The target was AllR, an HTH-type transcriptional repressor from Gammaproteobacteria. The site was a patch of helices and neighbouring strands toward its C-terminal end, and the binder was a 68-residue minibinder. All structures and binding changes here were computed by a model, not observed in an experiment.

Target sequence, possibly only part of the full protein: MSSGYGNQALYKAIAVIDAIADGQSQLQQISDQLGYPKSTVHRIVHGLIEARYVRDVKGIGLVLGTKMIQLGNKAQQNMPLKDIARPYLQQLAEETRDTVHLGIKDEDDVFYLDKIPGYRPIEFRSRVGDNLPLASTGIGKALMIDMPKTEWRRLIAKQDHLDAPAILARMDVYSSKDYSFDLEDNEEQVRCVAVPIRNKYGNIIAAISVTSIHAFMSDERMVELIEVIRAYSQRISEQLN

Starting binder: MSELLRKFDRIVAILSKYPDFDREIAEIIRRFIESGEEDGVSSLLRIFLFAVPPPVRKEARKILRSSS

In silico complex, binder last:
């Protein structure tokens, strides 16, 4: 059975929403991009504005409306990052025997959403709800991966105690390989391997890390942990999409 | 070609025969050295050698410290 016209109407509305989200703010631009008649785009946009999915803002044009914010908030309530990630963070901590963190970007800081203590006789001062500078943490450097180099310089420079040339140079590798290390950059003996969590669009939305002291976190082990952590990051990402 | 770049190329020649050799990181380091920026090179070399077996890592460090 072909449901092409019913599906076609739905797909056309979705395509119009996506075009507006991508920055196409004028009816003619949307019509040209999608190959739909301008009258068709106008009718679809009219319905989307009436439903508050789209707004027409003077001087800017068409943008996503407040309904999108509302739906986004509700979707997150049903699949919250912390609750979805926690079983995987627990498995990662059990597998590695080390402390695991989950963090998100909050301006120039990491905001810690979750912490699973490791099994070693070590306690780290980090706490859920704490903010720490992005550049001072392994998890923060993972959150910085997609930023331009000028932002890496700005964020690293804000922390006078860091070896800025050393950290900045390593950011090129982190960006290429999609992981980060903390090599006692902020605190003596503290080492961290972190991997970003990406959504289906490829955007970094969070990061997870394994943290220990040098005695348990050898150079070789840090490399081995990259793929271990990446597997958990990918499983979390799959649950979020 | 700089002395550091010649040393790095010797290290790559040794390392490229090992299964854990990361060619992509080696290219990043090579370009960093070629640009003439020497700040941070030691930090890059440090993480490059993390995956290298200890005897090979010792040989690489010996090359870096050599006087030629």
């Amino acid at each position: 059975m072909s449901s092409g016209y019913g599906n076609q109407a739905l797909y056309k509305a979705i395509a119009v929403i996506d075009a507006i989200a991508d920055g196409q703010s004028q009816l003619q631009q949307i019509s040209d991009q999608l190959g739909y008649p301008k009258s068709t785009v106008h009718r679809i946009v009219h319905g989307l504005i009436e439903a508050r999915y789209v707004r027409d803002v003077k001087g800017i044009g068409l943008v996503l409306g407040t309904k999108m914010i509302q739906l986004g908030n509700k979707a997150q309530q049903n699949m919250p990052l912390k609750d979805i990630a926690r079983p995987y963070l627990q498995q990662l901590a059990e597998e590695t025997r080390d402390t695991v963190h989950l963090g998100i970007k909050d301006e120039d800081d990491v905001f810690y959403l979750d912490k699973i203590p490791g099994y070693r006789p070590i306690e780290f001062r980090s706490r859920v709800g704490d903010n720490l500078p992005l550049a001072s943490t392994g998890i923060g450097k993972a959150l910085m991966i997609d930023m331009p180099k000028t932002e890496w310089r700005r964020l690293i420079a804000k922390q006078d105690h860091l070896d800025a040339p050393a950290i900045l140079a390593r950011m090129d590798v982190y960006s290429s390989k999609d992981y980060s290390f903390d090599l006692e950059d902020n605190e003596e003996q503290v080492r961290c391997v972190a991997v970003p969590i990406r959504n289906k669009y490829g955007n970094i939305i969070a990061a997870i890390s394994v943290t220990s002291i040098h005695a348990f976190m050898s150079d070789e082990r840090m490399v081995e942990l990259i793929e271990v952590i990446r597997a958990y990051s990918q499983r979390i990402s799959e649950q979020l999409n | 070609m700089s002395e550091l770049l010649r040393k790095f190329d010797r290290i790559v020649a040794i390392l490229s025969k090992y299964p854990d050799f990361d060619r992509e990181i080696a290219e990043i380091i090579r370009r960093f050295i070629e640009s003439g920026e020497e700040d941070g090179v030691s930090s890059l070399l440090r993480i490059f050698l993390f995956a290298v077996p200890p005897p090979v890592r010792k040989e690489a460090r010996k090359i870096l410290r050599s006087s030629s």

Residue numbers up to 68 below belong to the binder, and higher ones to the target. At the start, binder helix 2 lay along the target's Ala169, Asp172, Val173 and Lys177, while helix 3 ran from Pro165 across to the hydrophobic side chains of Phe181, Leu183 and Val223. Each variant was made from, and compared with, the best design so far, which I call the current lead.

Per the model, D22Q/I25V/R46K/F50H probably lowered affinity a great deal. In the starting binder, Asp22 formed a salt bridge with Lys177, Ile25 rested against Val173 and Lys177, Arg46 lay on Leu183, and Phe50 sat among Phe181, Leu183, Asp219 and Val223. The variant could not be placed reliably on the target. Losing the charge at 22 or putting a polar ring at 50 might have been responsible, but no single substitution could be blamed.

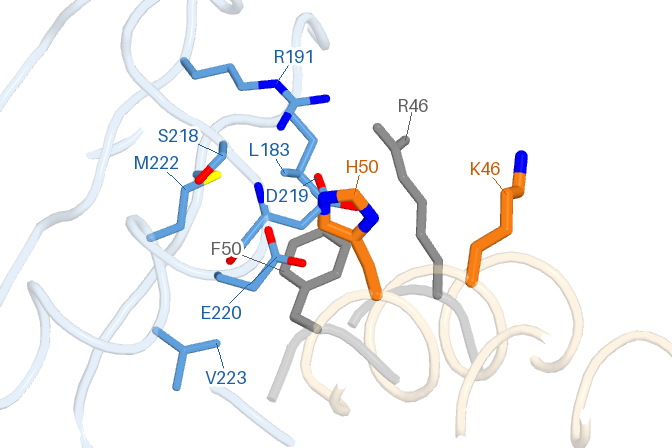
F50H and R46K laid onto the earlier pose near target Leu183, Arg191, Asp219 and Val223, with old side chains gray, new ones orange and target residues blue. Only one of the repeated predictions is pictured each time, with dashes for its possible hydrogen bonds; only those that persist from model to model count as bonds in the text.

Next came S43I, and the predicted call was sharply reduced binding. Ser43, on helix 3, had been tucked against Ala166, hydrogen bonding to that residue's backbone and to Arg170. With isoleucine, the model found no convincing complex. A bulky, beta-branched side chain cannot make those bonds, and it may also have crowded a spot where the two helices came close.

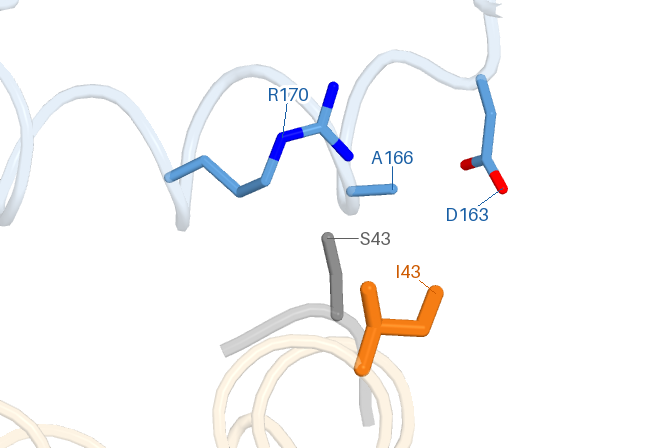
S43I overlaid on the earlier pose, with target Asp163, Ala166 and Arg170.

With I28V/D39N/L44K/F50L in place, modelled binding was much weaker than for the current lead. Ile28 had touched Asp172 and Val173, Asp39 had touched Pro165, and Leu44 had covered Ala169. The variant shrank the hydrophobic side chains at 28 and 50, removed a charge at 39 and put a charge against the methyl group of Ala169. Any of these could have hurt, and there was no dependable bound structure to inspect.

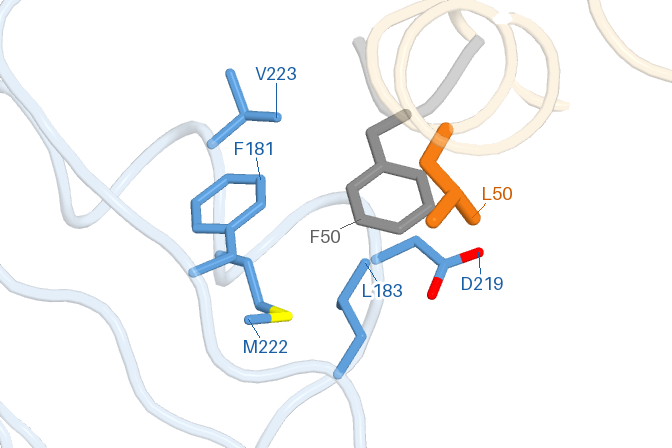
F50L superimposed on the earlier pose, among target Phe181, Leu183, Asp219, Met222 and Val223.

Computed affinity following F50Y turned out far lower. The only addition was a hydroxyl at the tip of this helix 3 ring, yet the binder no longer docked convincingly. My reading was that the largely nonpolar pocket around Phe181, Leu183 and Val223 either lacked room for it or could not repay the cost of stripping away its water.

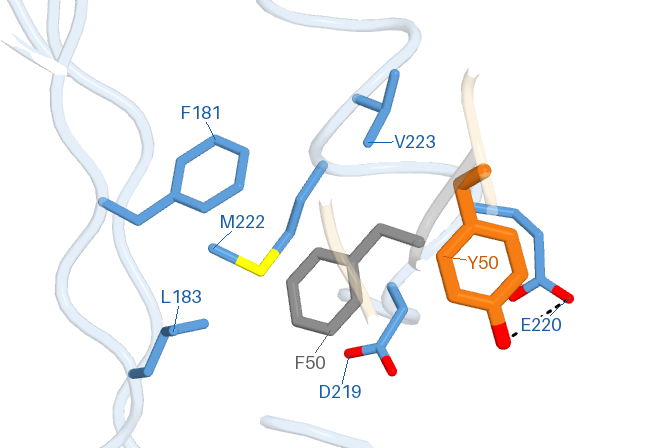
F50Y with target Phe181, Leu183, Asp219, Met222 and Val223.

For A51W, the model's verdict was roughly neutral for binding. Ala51, in the loop after helix 3, touched Val223, and tryptophan extended that to Tyr179 and Ile226. Elsewhere, however, Ile25 came off Val173, Ile47 off Phe181 and Phe50 off Val223. The gain at the rim seemed to be offset by looser central packing, and the starting design remained the current lead.

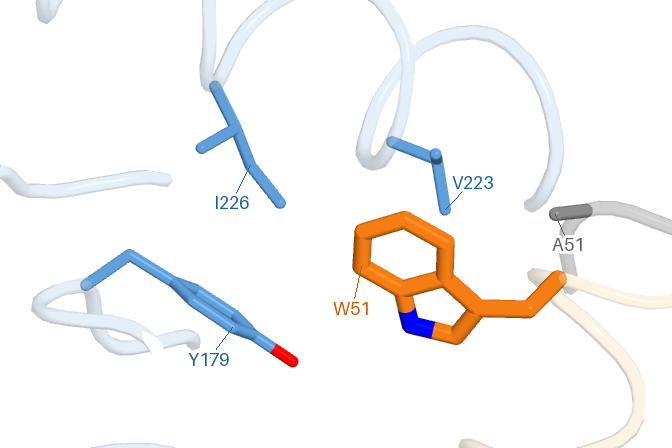
A51W beside target Tyr179, Val223 and Ile226.

According to the model, D39E probably boosted affinity. Both acids, on helix 3, leaned on Pro165, so the local contacts did not explain the gain. Over on helix 2, Phe32 picked up contact with Asp172, which suggested that the longer side chain let the binder settle a little differently. This variant became the current lead.

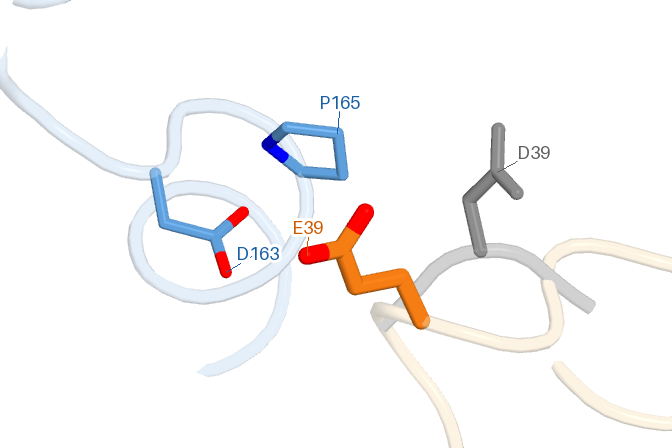
D39E near target Asp163 and Pro165.

The predicted call on E24M was reduced binding. Glu24, on helix 2, had made a hydrogen bond to Ser176 and a salt bridge with Lys177. Methionine merely rested against Ser176, and the neighbouring Ile25 lost its contact with Lys177. Nonpolar contact was apparently a poor trade for a carboxylate at this polar edge, so Glu24 stayed.

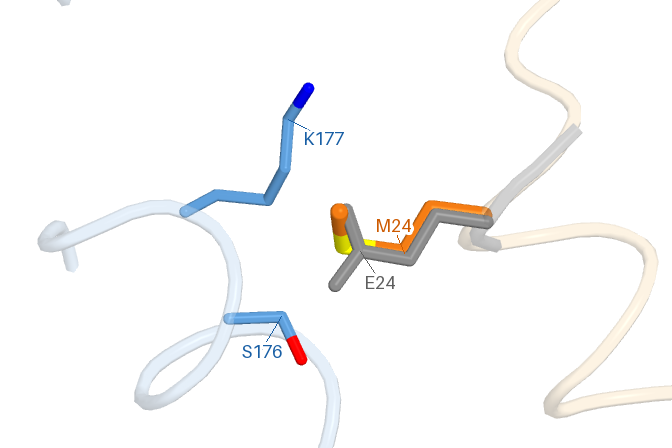
E24M with target Ser176 and Lys177.

With D22Y in place, binding was expected to be far weaker than for the current lead. Asp22 reached Lys177 from the loop before helix 2. Tyrosine is large and neutral and could not preserve that salt bridge, a plausible reason why no well-defined complex emerged.

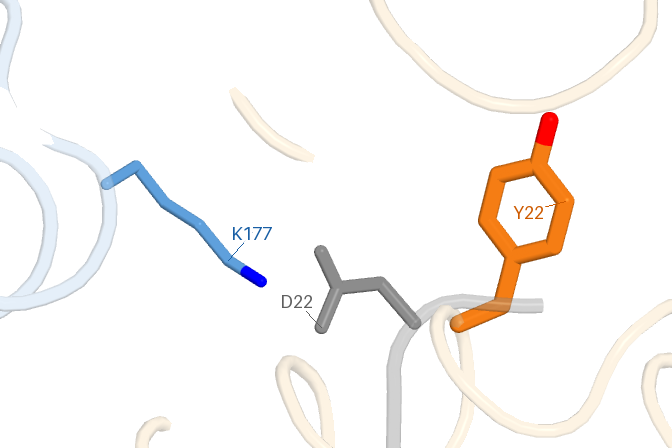
D22Y laid onto the earlier pose next to target Lys177.

Predicted affinity after D22E also came out far lower. Glutamate kept the negative charge that had paired with Lys177, but the model still could not position the binder with confidence. Charge alone therefore seemed insufficient. The shorter reach of aspartate, or the loop shape it supports, probably mattered as well.

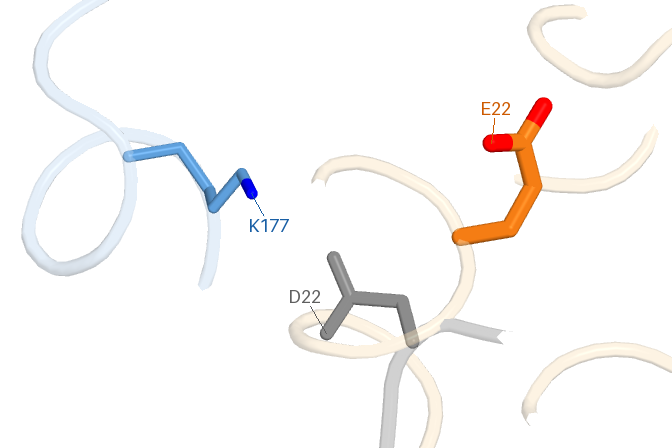
D22E alongside target Lys177.

The computed verdict on F32Y was stabilizing for binding. Phe32, on helix 2, had lain against Ala169 and Asp172. Tyrosine kept the ring on Ala169 and hydrogen bonded to Asp172. This was the same chemical change that had fared so badly at position 50, and the likely difference was that here the hydroxyl met a well-placed acceptor. Tyr32 joined Glu39 in the current lead.

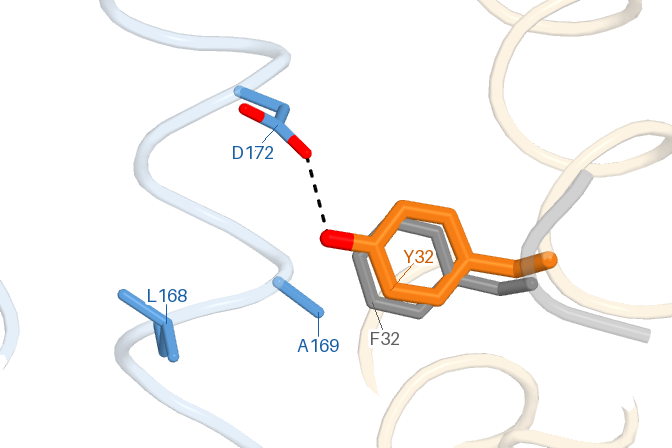
F32Y with target Leu168, Ala169 and Asp172.

Per the model, L5Q/R23P/S43A/A51P probably raised affinity. Positions 5 and 23, on helices 1 and 2, had no consistent contact with the target before or after. Ala43 gave up the serine's hydrogen bonds but stayed against Ala166, Pro51 sat on Val223 where the current lead's alanine had only grazed it, and Leu44 gained contact with Arg170.

No substitution could be credited individually. Still, the hydrogen bonds at 43 were dispensable in this combination, which made bulk the likelier problem with S43I. All four substitutions were carried into the current lead.

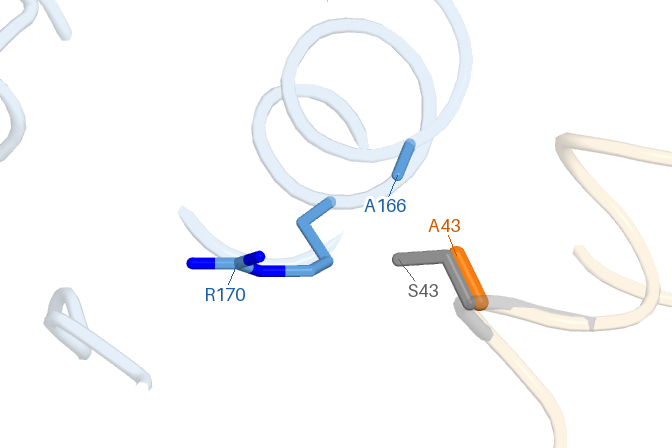
S43A next to target Ala166 and Arg170.

Then came I47S, with a prediction of greatly reduced binding. Ile47, on helix 3, had filled the space between Arg170, Val173 and Phe181, whereas serine held no lasting contact. The binder shifted: Phe48 moved onto Phe181, Leu183 and Asp219, Phe50 left Phe181, and Arg46 moved away from Leu183 and Arg191. A small polar side chain apparently could not anchor the middle of the interface.

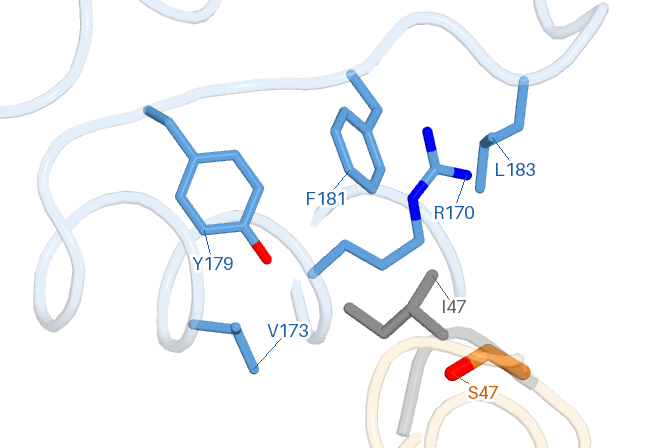
I47S among target Arg170, Val173, Tyr179, Phe181 and Leu183.

With D22M/E39D/R46T/I47F in place, computed binding was much weaker than for the current lead. Met22 touched Val223 instead of pairing with Lys177, Asp39 stayed on Pro165, and Thr46 only brushed Arg170 where arginine had covered Leu183. Phe47 kept Arg170 and Phe181 and reached Tyr174 and Leu183, but lost Val173.

Elsewhere, Glu24 settled against Lys177 and the Ala43 backbone hydrogen bonded to Arg170, while Ile25 lost Lys177 and Pro51 lost Val223. Since the variant both removed the sensitive Asp22 and undid D39E, it said little about phenylalanine at 47 by itself.

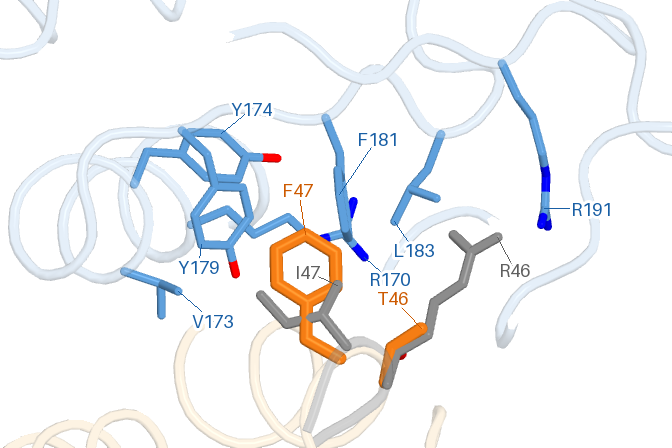
I47F and R46T with target Arg170, Val173, Tyr174, Phe181, Leu183 and Arg191.

Modelled affinity following F50M turned out essentially unchanged. Methionine kept the ring's partners and added Met222. Arg46 gained a salt bridge with Asp219 and Ile47 reached Tyr174, but Ile47 lost Val173 and Phe181, and Leu44 lost Arg170. The pocket thus seemed to accept a flexible nonpolar chain about as well as an aromatic one. The current lead kept Phe50.

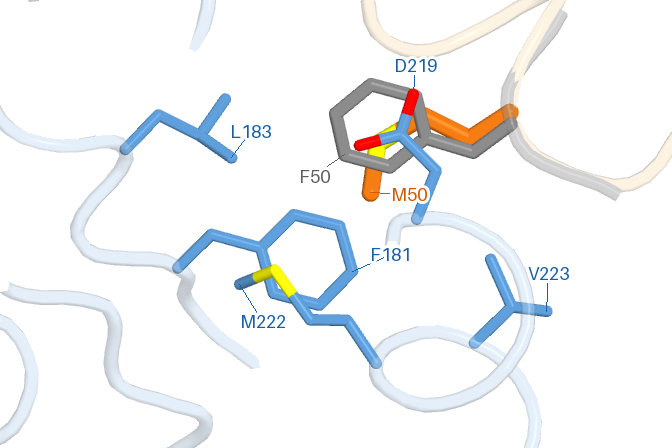
F50M among target Phe181, Leu183, Asp219, Met222 and Val223.

For Y32R/I47V/F50Y/A60V, the predicted verdict was strongly destabilizing for binding. In the current lead, Tyr32 hydrogen bonded to Lys149 as well as Asp172, and arginine would have brought a positive charge near that lysine. Valine shortened the anchor at 47, while Ala60, on helix 4, had no regular contact with the target. The variant gave no trustworthy bound structure. F50Y had already been very damaging alone and might have sufficed, leaving the other effects unresolved.

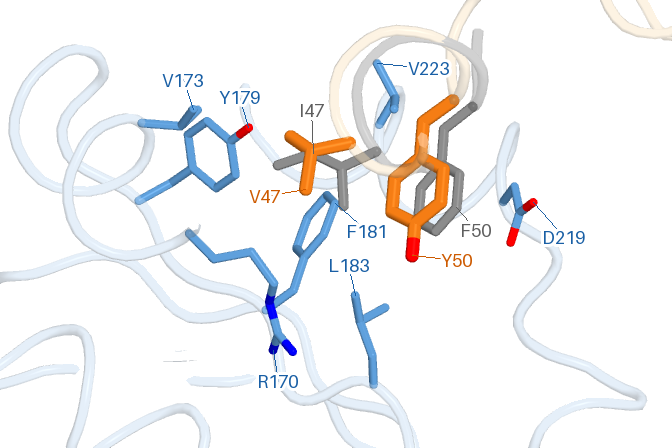
F50Y and I47V overlaid on the earlier pose, with target Arg170, Val173, Phe181, Leu183, Asp219 and Val223.

The best design overall carried L5Q/R23P/F32Y/D39E/S43A/A51P. It was predicted to bind far better than the starting binder, and its interface was modelled with confidence.

Final binder: MSELQRKFDRIVAILSKYPDFDPEIAEIIRRYIESGEEEGVSALLRIFLFPVPPPVRKEARKILRSSS

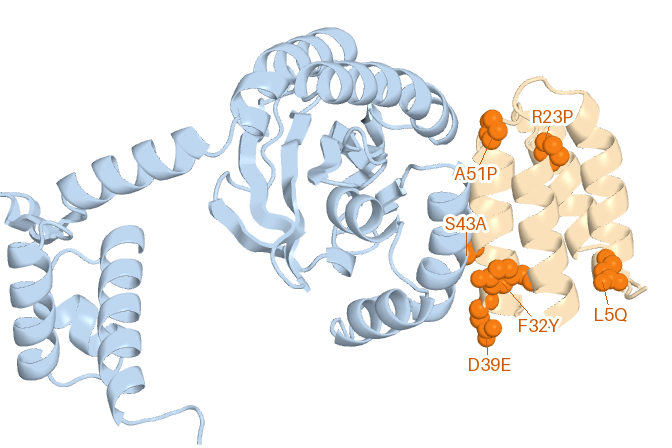
The whole final complex, with the target pale blue, the binder pale orange and side chains that differ from the start as orange spheres.

Taken together, the predictions favored a hydrophobic centre on the binder: Ile47 against the target's Arg170, Val173 and Phe181, and phenylalanine or methionine at 50 against Phe181, Leu183 and Val223. Ile25, Ile28 and Leu44 extended that surface, although none was changed alone. Around it, the model preferred well-placed polar groups, namely Asp22 and Glu24 for Lys177, and Tyr32 for Asp172 and Lys149. Glutamate did better than aspartate at 39, and the untested Arg57 paired with Asp219 and Glu220. Position 43 appeared to need a small side chain, with Ala43 and Pro51 supported only as part of a group.

The things to avoid, by the same predictions, were tyrosine at 50, a small polar residue at 47, branched bulk at 43, loss of the acid at 24, and replacing Asp22, even with glutamate.